# Antibody recognition of an Enterocloster bolteae HTH protein

The target was the HTH cro/C1-type domain-containing protein from Enterocloster bolteae.

Target sequence: MHIEIDLERLLKEKHKSKNFVCEECGLQRTQFNNYCKNKVSRVDLTILAKMCACLDCTPNDILKIVKETAKDE

Starting antibody Fv, with heavy (HC) and light (LC) chains each numbered sequentially: VH: EVQLVESGGGLVQPGGSLRLSCAASGFTFSIRYMHWVRQAPGKGLEWLGEILASSGEADYADSVKGRFTISADTSKNTAYLQMNSLRAEDTAVYYCARLASGHDGAAFAYWGQGTLVTVSS VL: DIQMTQSPSSLSASVGDRVTITCRASQDNGSPLAWYQQKPGKAPKLLIYSTSNLESGVPSRFSGSGSGTDFTLTISSLQPEDFATYYCQQDGDDSFTFGQGTKVEIK

Predicted starting complex, target first:
């Protein structure tokens, strides 16, 4: 069991671009990309709050539990 | 009306330096990313980097990292591209560009007219 | 990172023809795709954003479609002003990536 960041699905679902989130939420593009690609092992709560505000969503929409038998699904 | 105007292009020798300017108007400059994109003669478009004007933080394409520096002056609504250690392959038309705002899109809706940089002995 | 390959590199067509240009991404990163028109000596002009949405002021003869790694720009009835070079563009991880271009010439 591990946590994955499910931002790319949210972007598609909400019809938002990575640049929209970066510009509207004051995030550097490389920083946001690292979250999108799960290149982080820690979540900055300030960044999480900004992403939720920009995407009009909750932390549960972004952070997903992945069970071992459903690896990368 | 959004307007972007590049300036500062010209002829420079290999190993030289040149600073390009992008004067912006018609939007709140401090809260927008400004981008640089170049196009070598007869070639395609290459993104070079970006800056968020309010923070002064810039990101660069790998091809120019270490040689080019992007900066901004919010009091003049102007972004800059400082190019050092220029090579013949840096010969191109240089554009500044801005993405569409408030909508779906990693798409460059606004472009300047471009300024030509020629690197030649 | 992502590489974008356009096909064909060039084509010749007559006024009134239906023209189809394709763009293939080296991997599916879920990013929306944009299309640009560029005429000699001019800056690129945005035609299509988010894969299929027309930019304001762009004629309805232009349309975009596709998903995953395969995308298409279609001009339903080519006009004299449409002879230009067309580029696709998508976000990469750390950059913006353009296709190499497709030149549309008059036959």
């Amino acid at each position: 069991m591990h946590i994955e960041i499910d931002l790319e699905r949210l972007l598609k679902e909400k019809h938002k671009s990575k640049n929209f989130v970066c510009e509207e939420c004051g995030l550097q593009r490389t920083q946001f990309n690292n979250y999108c690609k799960n290149k982080v092992s820690r979540v900055d709560l300030t960044i999480l709050a900004k992403m939720c505000a920009c995407l009009d969503c909750t932390p549960n929409d972004i952070l997903k539990i992945v069970k071992e038998t459903a690896k990368d699904e | 009306e959004v307007q972007l105007v590049e300036s500062g292009g010209g002829l420079v020798q290999p190993g030289g330096s040149l600073r390009l300017s992008c004067a912006a108007s018609g939007f709140t400059f401090s809260i927008r990313y400004m981008h640089w994109v170049r196009q070598a003669p007869g070639k395609g478009l290459e993104w070079l980097g970006e800056i968020l004007a309010s923070s002064g933080e810039a990101d660069y394409a790998d091809s120019v990292k270490g040689r080019f520096t992007i900066s901004a002056d919010t009091s003049k609504n102007t972004a800059y591209l400082q190019m050092n250690s220029l090579r013949a392959e840096d010969t191109a038309v240089y554009y500044c560009a801005r993405l569409a705002s408030g909508h779906d899109g990693a798409a460059f809706a606004y472009w300047g007219q471009g300024t030509l940089v020629t690197v030649s002995s | 990172d992502i590489q974008m390959t356009q096909s064909p590199s060039s084509l010749s067509a007559s006024v009134g023809d239906r023209v189809t240009i394709t763009c293939r991404a080296s991997q599916d990163n879920g990013s929306p795709l944009a299309w640009y028109q560029q005429k000699p000596g001019k800056a690129p002009k945005l035609l299509i954003y988010s894969t299929s949405n027309l930019e304001s002021g762009v004629p309805s003869r232009f349309s975009g479609s596709g998903s995953g790694t395969d995308f298409t720009l279609t001009i339903s009835s080519l006009q004299p002003e449409d002879f230009a070079t067309y580029y696709c563009q998508q976000d990469g991880d750390d950059s913006f990536t353009f296709g190499q271009g497709t030149k549309v010439e008059i036959k």

All structures and binding effects described here were predicted by computation, and none was measured.

## The heavy-chain loops and the tip of CDR-L3

The first mutant was HC p.Tyr33Trp + LC p.Ser95Thr. HC Tyr33, in CDR-H1, had rested against target Cys22 and Glu23 and hydrogen-bonded to the target's Leu27 backbone, while LC Ser95 grazed Arg29. (Residues without a chain label belong to the target.) The modelled interface deteriorated, and no reliable pose emerged. The indole may have been too bulky, although the substitutions were not separated.

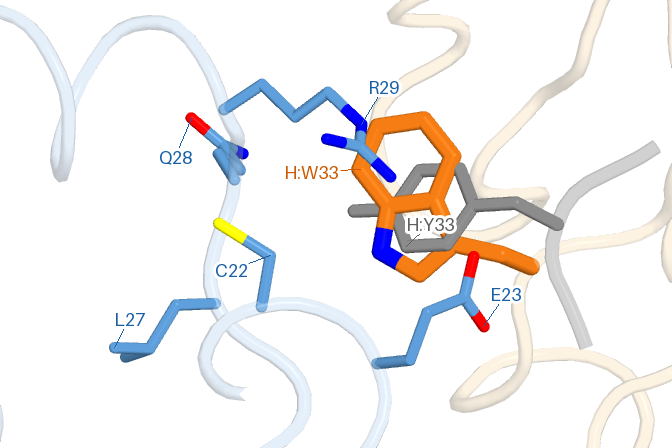
HC p.Tyr33Trp beside target Cys22, Glu23 and Leu27, with the old side chain gray, the new one orange and the target's residues blue. In every panel, a dashed line is a polar contact in that particular model; the text follows the consensus of the predictions, so the two can differ.

HC p.Ser101Leu replaced a CDR-H3 serine that had no persistent target contact. This mutant was expected to be a weaker binder than the parent. Its placement was uncertain, so contacts offered no explanation.

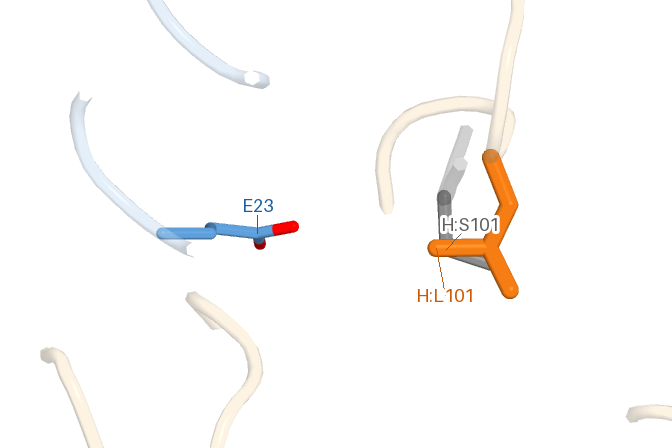
HC p.Ser101Leu with target Glu23.

HC p.Tyr33Phe + LC p.Asp94Glu removed the hydroxyl that reached the Leu27 backbone and lengthened a CDR-L3 residue whose main chain bonded to Arg29. The modelled interface improved, making this the parent. HC Phe33 packed against Asn19, Cys22 and Glu23, its backbone bonding to Glu23, and LC Glu94 formed a salt bridge with Lys37. The longer acid's reach plausibly helped, but either substitution could have been responsible.

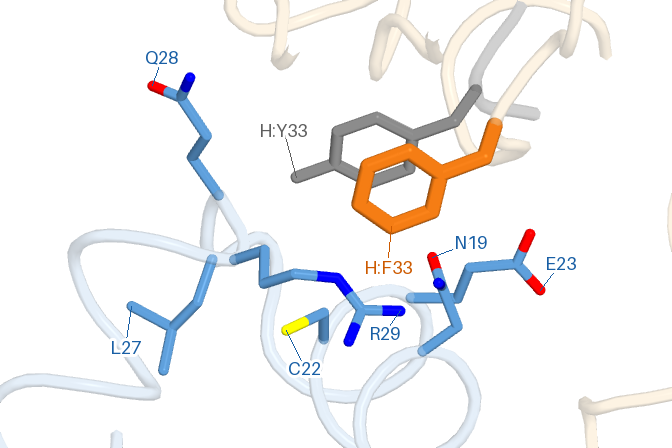
HC p.Tyr33Phe among target Asn19, Cys22, Glu23 and Leu27.

## Around target Gln28

In HC p.Glu57Ser + LC p.Asp93Gln, the outgoing CDR-H2 glutamate had lain against Gln28. The aspartate had paired with Lys18, sat near the like-charged Glu8, and bonded through its backbone to Arg29 and Asn33. The modelled interface was essentially unchanged in quality, and the parent was retained. HC Ser57 packed and hydrogen-bonded with Gln28, while LC Gln93 kept only the Asn33 bond. Relief of repulsion from Glu8 may have offset the losses.

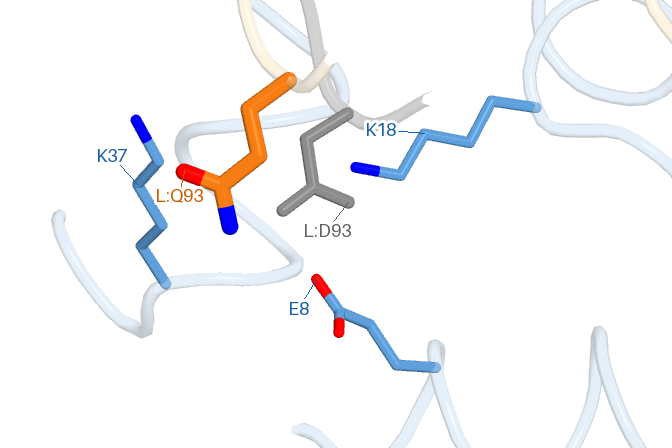
LC p.Asp93Gln with target Glu8, Lys18 and Lys37.

HC p.Glu57Leu altered the same neighbour of Gln28 alone. The mutant was expected to bind about as well as the parent and was not adopted. Leucine still packed there, although HC Glu50 lost its salt bridge with Arg29. Position 57 apparently needed no particular charge.

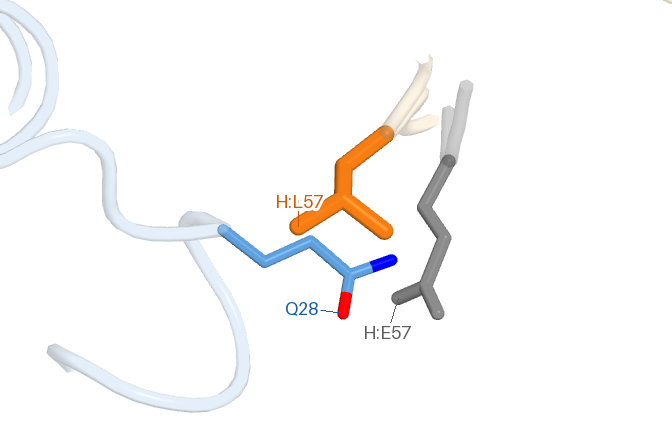
HC p.Glu57Leu beside target Gln28.

## Between target Asn19 and Arg29

LC p.Phe96Glu put an acid in place of a CDR-L3 ring that had leaned on Asn19. The modelled interface improved greatly, and the mutant became the parent. LC Glu96 hydrogen-bonded to Asn19 and formed a salt bridge with Arg29; elsewhere, HC Asp104 paired with Lys16. A carboxylate probably suited this site because it could satisfy both an amide and a positively charged guanidinium group.

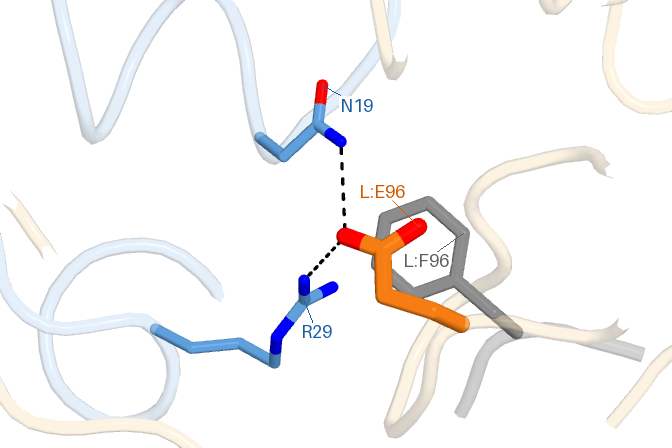
LC p.Phe96Glu with target Asn19 and Arg29.

LC p.Asp91Leu + LC p.Glu96Tyr replaced both that glutamate and another acid paired with Arg29. LC Asp91 had also packed against Ser17 and Asn19 and bonded to the Lys18 and Asn19 backbone. A much weaker binder was expected. LC Leu91 only brushed Asn19 and Arg29, and LC Tyr96 retained just the Asn19 hydrogen bond. Losing charge complementarity with Arg29 was the likely cause.

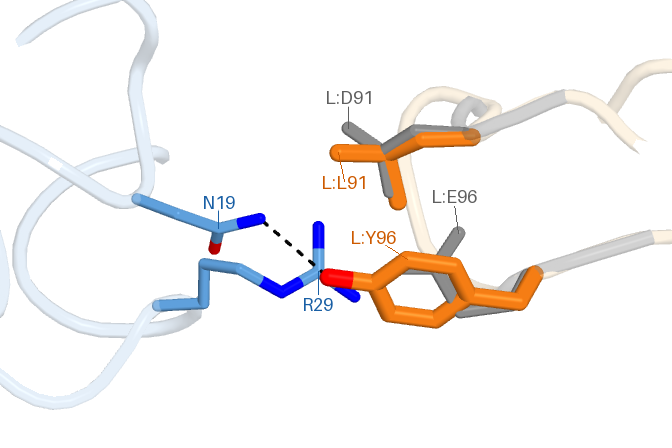
LC p.Asp91Leu + LC p.Glu96Tyr with target Asn19 and Arg29, the old binder laid onto the new pose.

## The flanking loops and CDR-L3

The next mutant was HC p.Phe33Tyr + HC p.Ser55Gln + LC p.Asp28Tyr + LC p.Ser95Thr. HC Phe33 had contacted Cys22, Glu23 and Gln28, and HC Ser55 had hydrogen-bonded to Gln28. LC Asp28, in CDR-L1, had paired with Lys12, and LC Ser95 had skimmed Arg29. The combination was expected to be a stronger binder and became the parent.

The restored HC Tyr33 bonded to the Leu27 and Arg29 backbone, HC Gln55 packed against Gln28, and LC Tyr28 lay against Lys12. LC Thr95 remained marginal, which pointed to tryptophan as the first mutant's likelier problem. Hydroxyl anchoring and broader packing may both have helped, but no substitution could be credited individually.

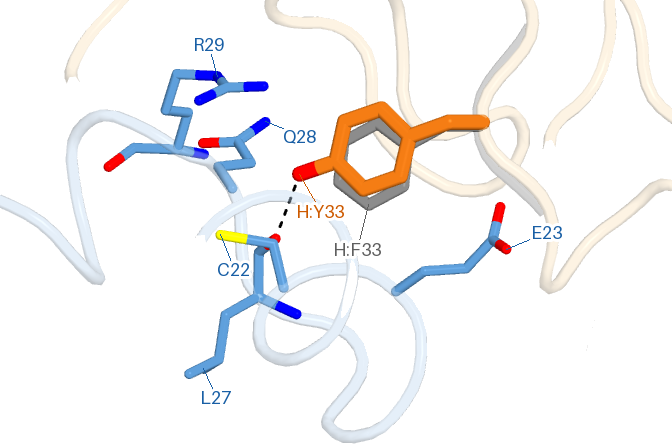
HC p.Phe33Tyr among target Cys22, Glu23, Leu27, Gln28 and Arg29.

LC p.Asp91Gly deleted the side chain that linked the Ser17–Asn19 segment to Arg29. The modelled interface deteriorated. Glycine made no lasting contact, and LC Asp93 lost its backbone bond to Arg29, suggesting that the carboxylate also helped to position CDR-L3.

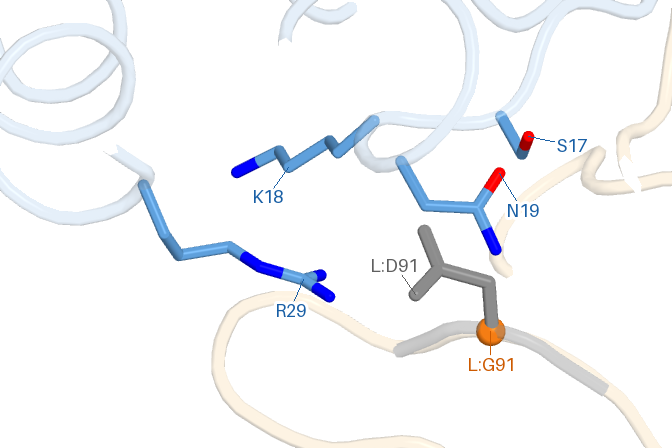
LC p.Asp91Gly with target Ser17, Lys18, Asn19 and Arg29.

HC p.Ile31Tyr + LC p.Gly92Gln enlarged a residue at the edge of Glu23 and a glycine whose backbone bonded to Arg29. The result was expected to be a far weaker binder. Both contacts survived, so they did not account for the decline; the loop may have needed glycine's conformational freedom.

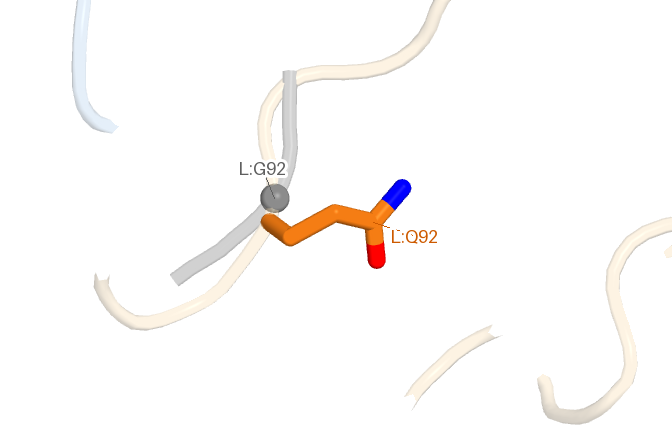
LC p.Gly92Gln, with no target residue close enough to be drawn.

LC p.Asp93Ser shortened the aspartate that engaged Lys18, Arg29 and Asn33. Here the modelled interface deteriorated sharply. Serine made only a backbone bond to Lys18, and LC Asp91 lost its bridge to Arg29. Because glutamine had been tolerated in an earlier pair without the Lys18 salt bridge, disruption of the surrounding network seemed a better explanation than lost charge alone.

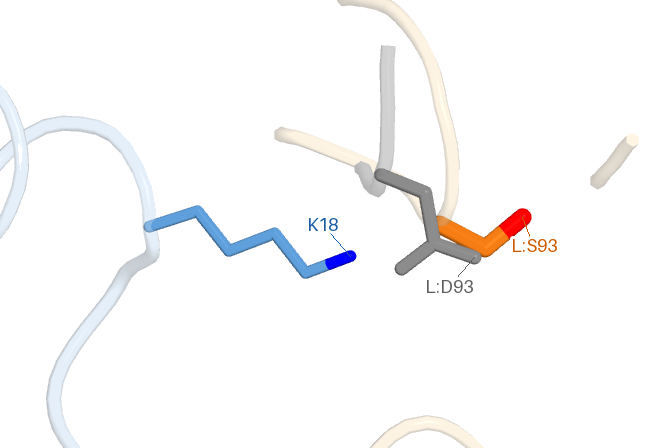
LC p.Asp93Ser beside target Lys18.

## CDR-L1 and the target's Lys12–Ser17 stretch

LC p.Pro32Ile + LC p.Glu96Leu exchanged a proline nestled against Lys16 and Ser17, along with the acid joining Asn19 and Arg29. The modelled interface deteriorated markedly. The pose shifted, LC Ile32 had no stable contact, and LC Leu96 scarcely reached Arg29. Loss of the salt bridge and of proline's rigidity could both have contributed.

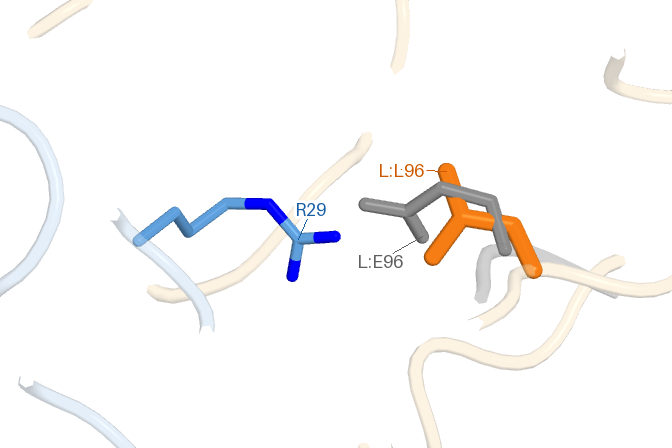
LC p.Glu96Leu with target Arg29, the old binder laid onto the new pose.

LC p.Tyr28Arg replaced the ring lying against Lys12. This mutant was expected to be a much weaker binder. Arginine hardly met Lys12, and the LC Asp91 bridge to Arg29 disappeared. Like-charge repulsion was a plausible cause, since aspartate and tyrosine had both engaged this lysine.

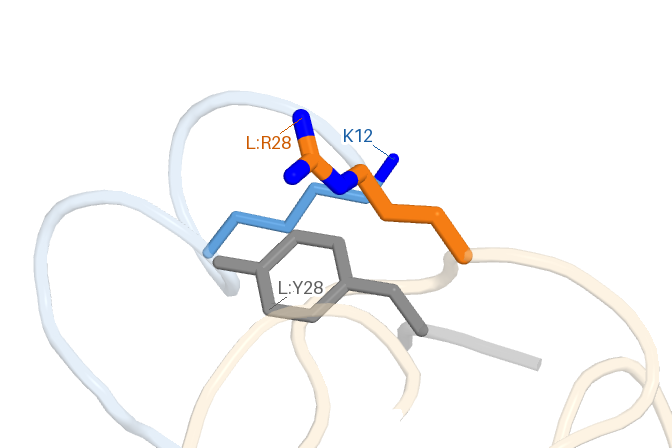
LC p.Tyr28Arg beside target Lys12.

LC p.Pro32Phe + LC p.Glu96Asn changed the proline on Lys16 and Ser17 and the glutamate on Asn19 and Arg29. A large deterioration of the modelled interface followed. LC Phe32 extended its packing to His15 and LC Asn96 kept the Asn19 bond, but neither LC position 91 nor 96 bridged to Arg29. Extra packing apparently could not replace those ion pairs.

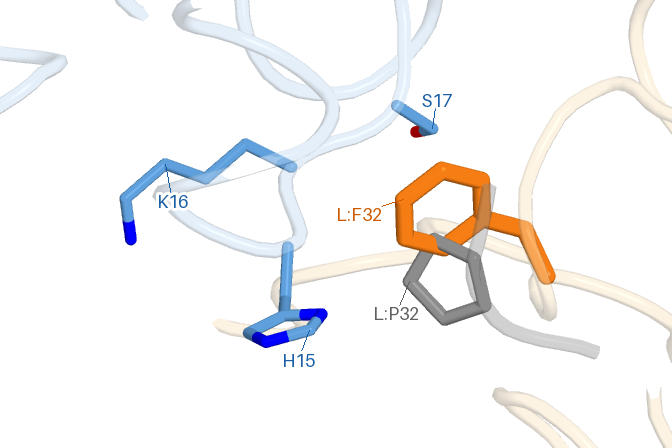
LC p.Pro32Phe with target His15, Lys16 and Ser17.

## CDR-H3 and its neighbours

HC p.His103Leu + HC p.Gly105Tyr + LC p.Asp91Gln + LC p.Glu96Ile altered residues that lightly touched Phe20 and Ser17, respectively, plus both light-chain acids paired with Arg29. The mutant was expected to be a far weaker binder, and no dependable pose was found. Removing the acids was a likely contributor, though crowding by tyrosine could not be excluded.

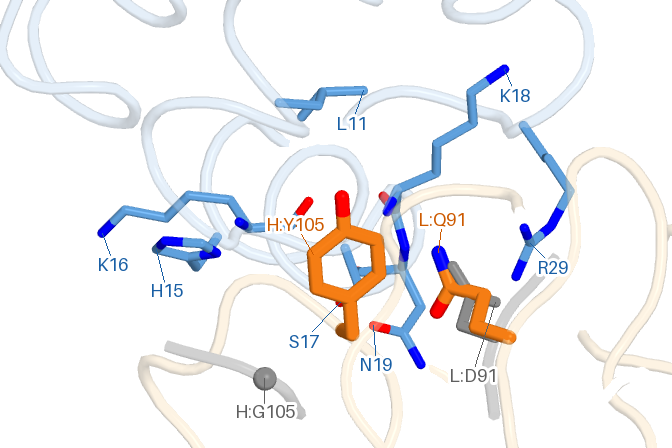
LC p.Asp91Gln and HC p.Gly105Tyr near target Ser17, Lys18, Asn19 and Arg29, the mutant laid onto the parent's pose.

In HC p.Leu52Thr + HC p.Leu99Phe + HC p.Ala100Asn + LC p.Gly92Ile, HC Leu52 had covered Gly26 and HC Leu99 had packed against Asn19 and Glu23. HC Ala100 had grazed Glu23, and the LC Gly92 backbone had bonded to Arg29. The modelled interface deteriorated severely. In a shifted pose, HC Thr52 and LC Ile92 lost contact, HC Phe99 met Arg29, and the HC Asn100 backbone bonded to Asn19. HC Arg32 lost its salt bridge with Glu23. The altered shapes probably no longer fitted the original arrangement.

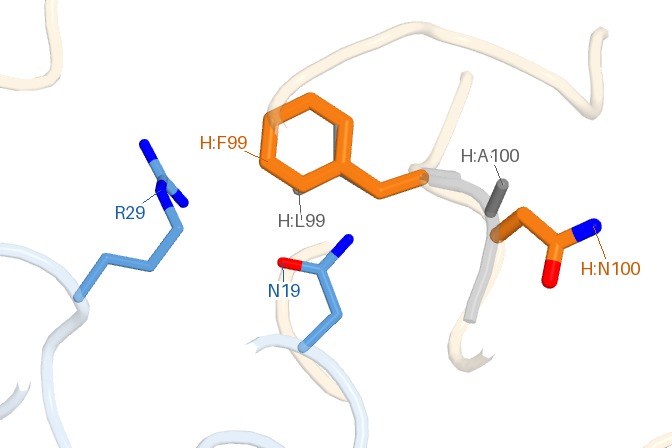
HC p.Leu99Phe and HC p.Ala100Asn with target Asn19 and Arg29, the old binder laid onto the new pose.

## The assembled interface

The best design differed from the start by HC p.Ser55Gln + LC p.Asp28Tyr + LC p.Asp94Glu + LC p.Ser95Thr + LC p.Phe96Glu. It was expected to be a far stronger binder, with a confidently predicted interface.

Final sequence: VH: EVQLVESGGGLVQPGGSLRLSCAASGFTFSIRYMHWVRQAPGKGLEWLGEILASQGEADYADSVKGRFTISADTSKNTAYLQMNSLRAEDTAVYYCARLASGHDGAAFAYWGQGTLVTVSS VL: DIQMTQSPSSLSASVGDRVTITCRASQYNGSPLAWYQQKPGKAPKLLIYSTSNLESGVPSRFSGSGSGTDFTLTISSLQPEDFATYYCQQDGDETETFGQGTKVEIK

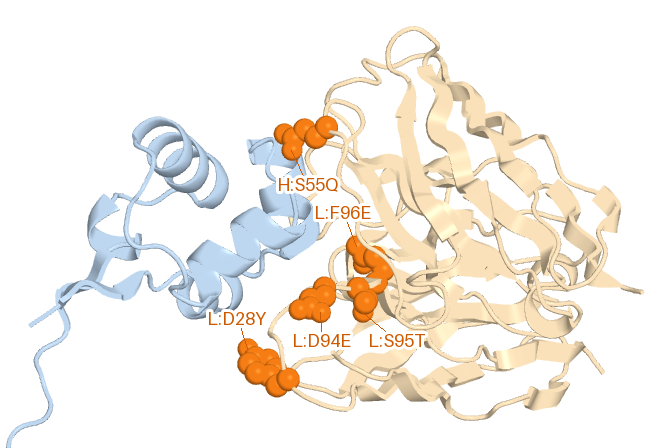
The whole final complex, with the target pale blue, the binder pale orange and side chains that differ from the start as orange spheres.

The predictions favored acids around target Arg29, above all LC Glu96 and LC Asp91, which also engaged Asn19, with HC Glu50 alongside. Further salt bridges joined LC Asp93 to Lys18, LC Glu94 to Lys37, HC Asp104 to Lys16 and HC Arg32 to Glu23. The preferred packing came from tyrosine or phenylalanine at HC 33, tyrosine at LC 28 and the original HC Leu52, HC Leu99 and LC Pro32, although these three, like LC Gly92, were changed only in combinations. HC 57 was permissive.

The models argued against neutralizing LC 91 or 96, placing a positive charge opposite Lys12, and introducing serine at LC 93 or leucine at HC 101. More tentatively, they disfavored tryptophan at HC 33 and any side chain at LC 92.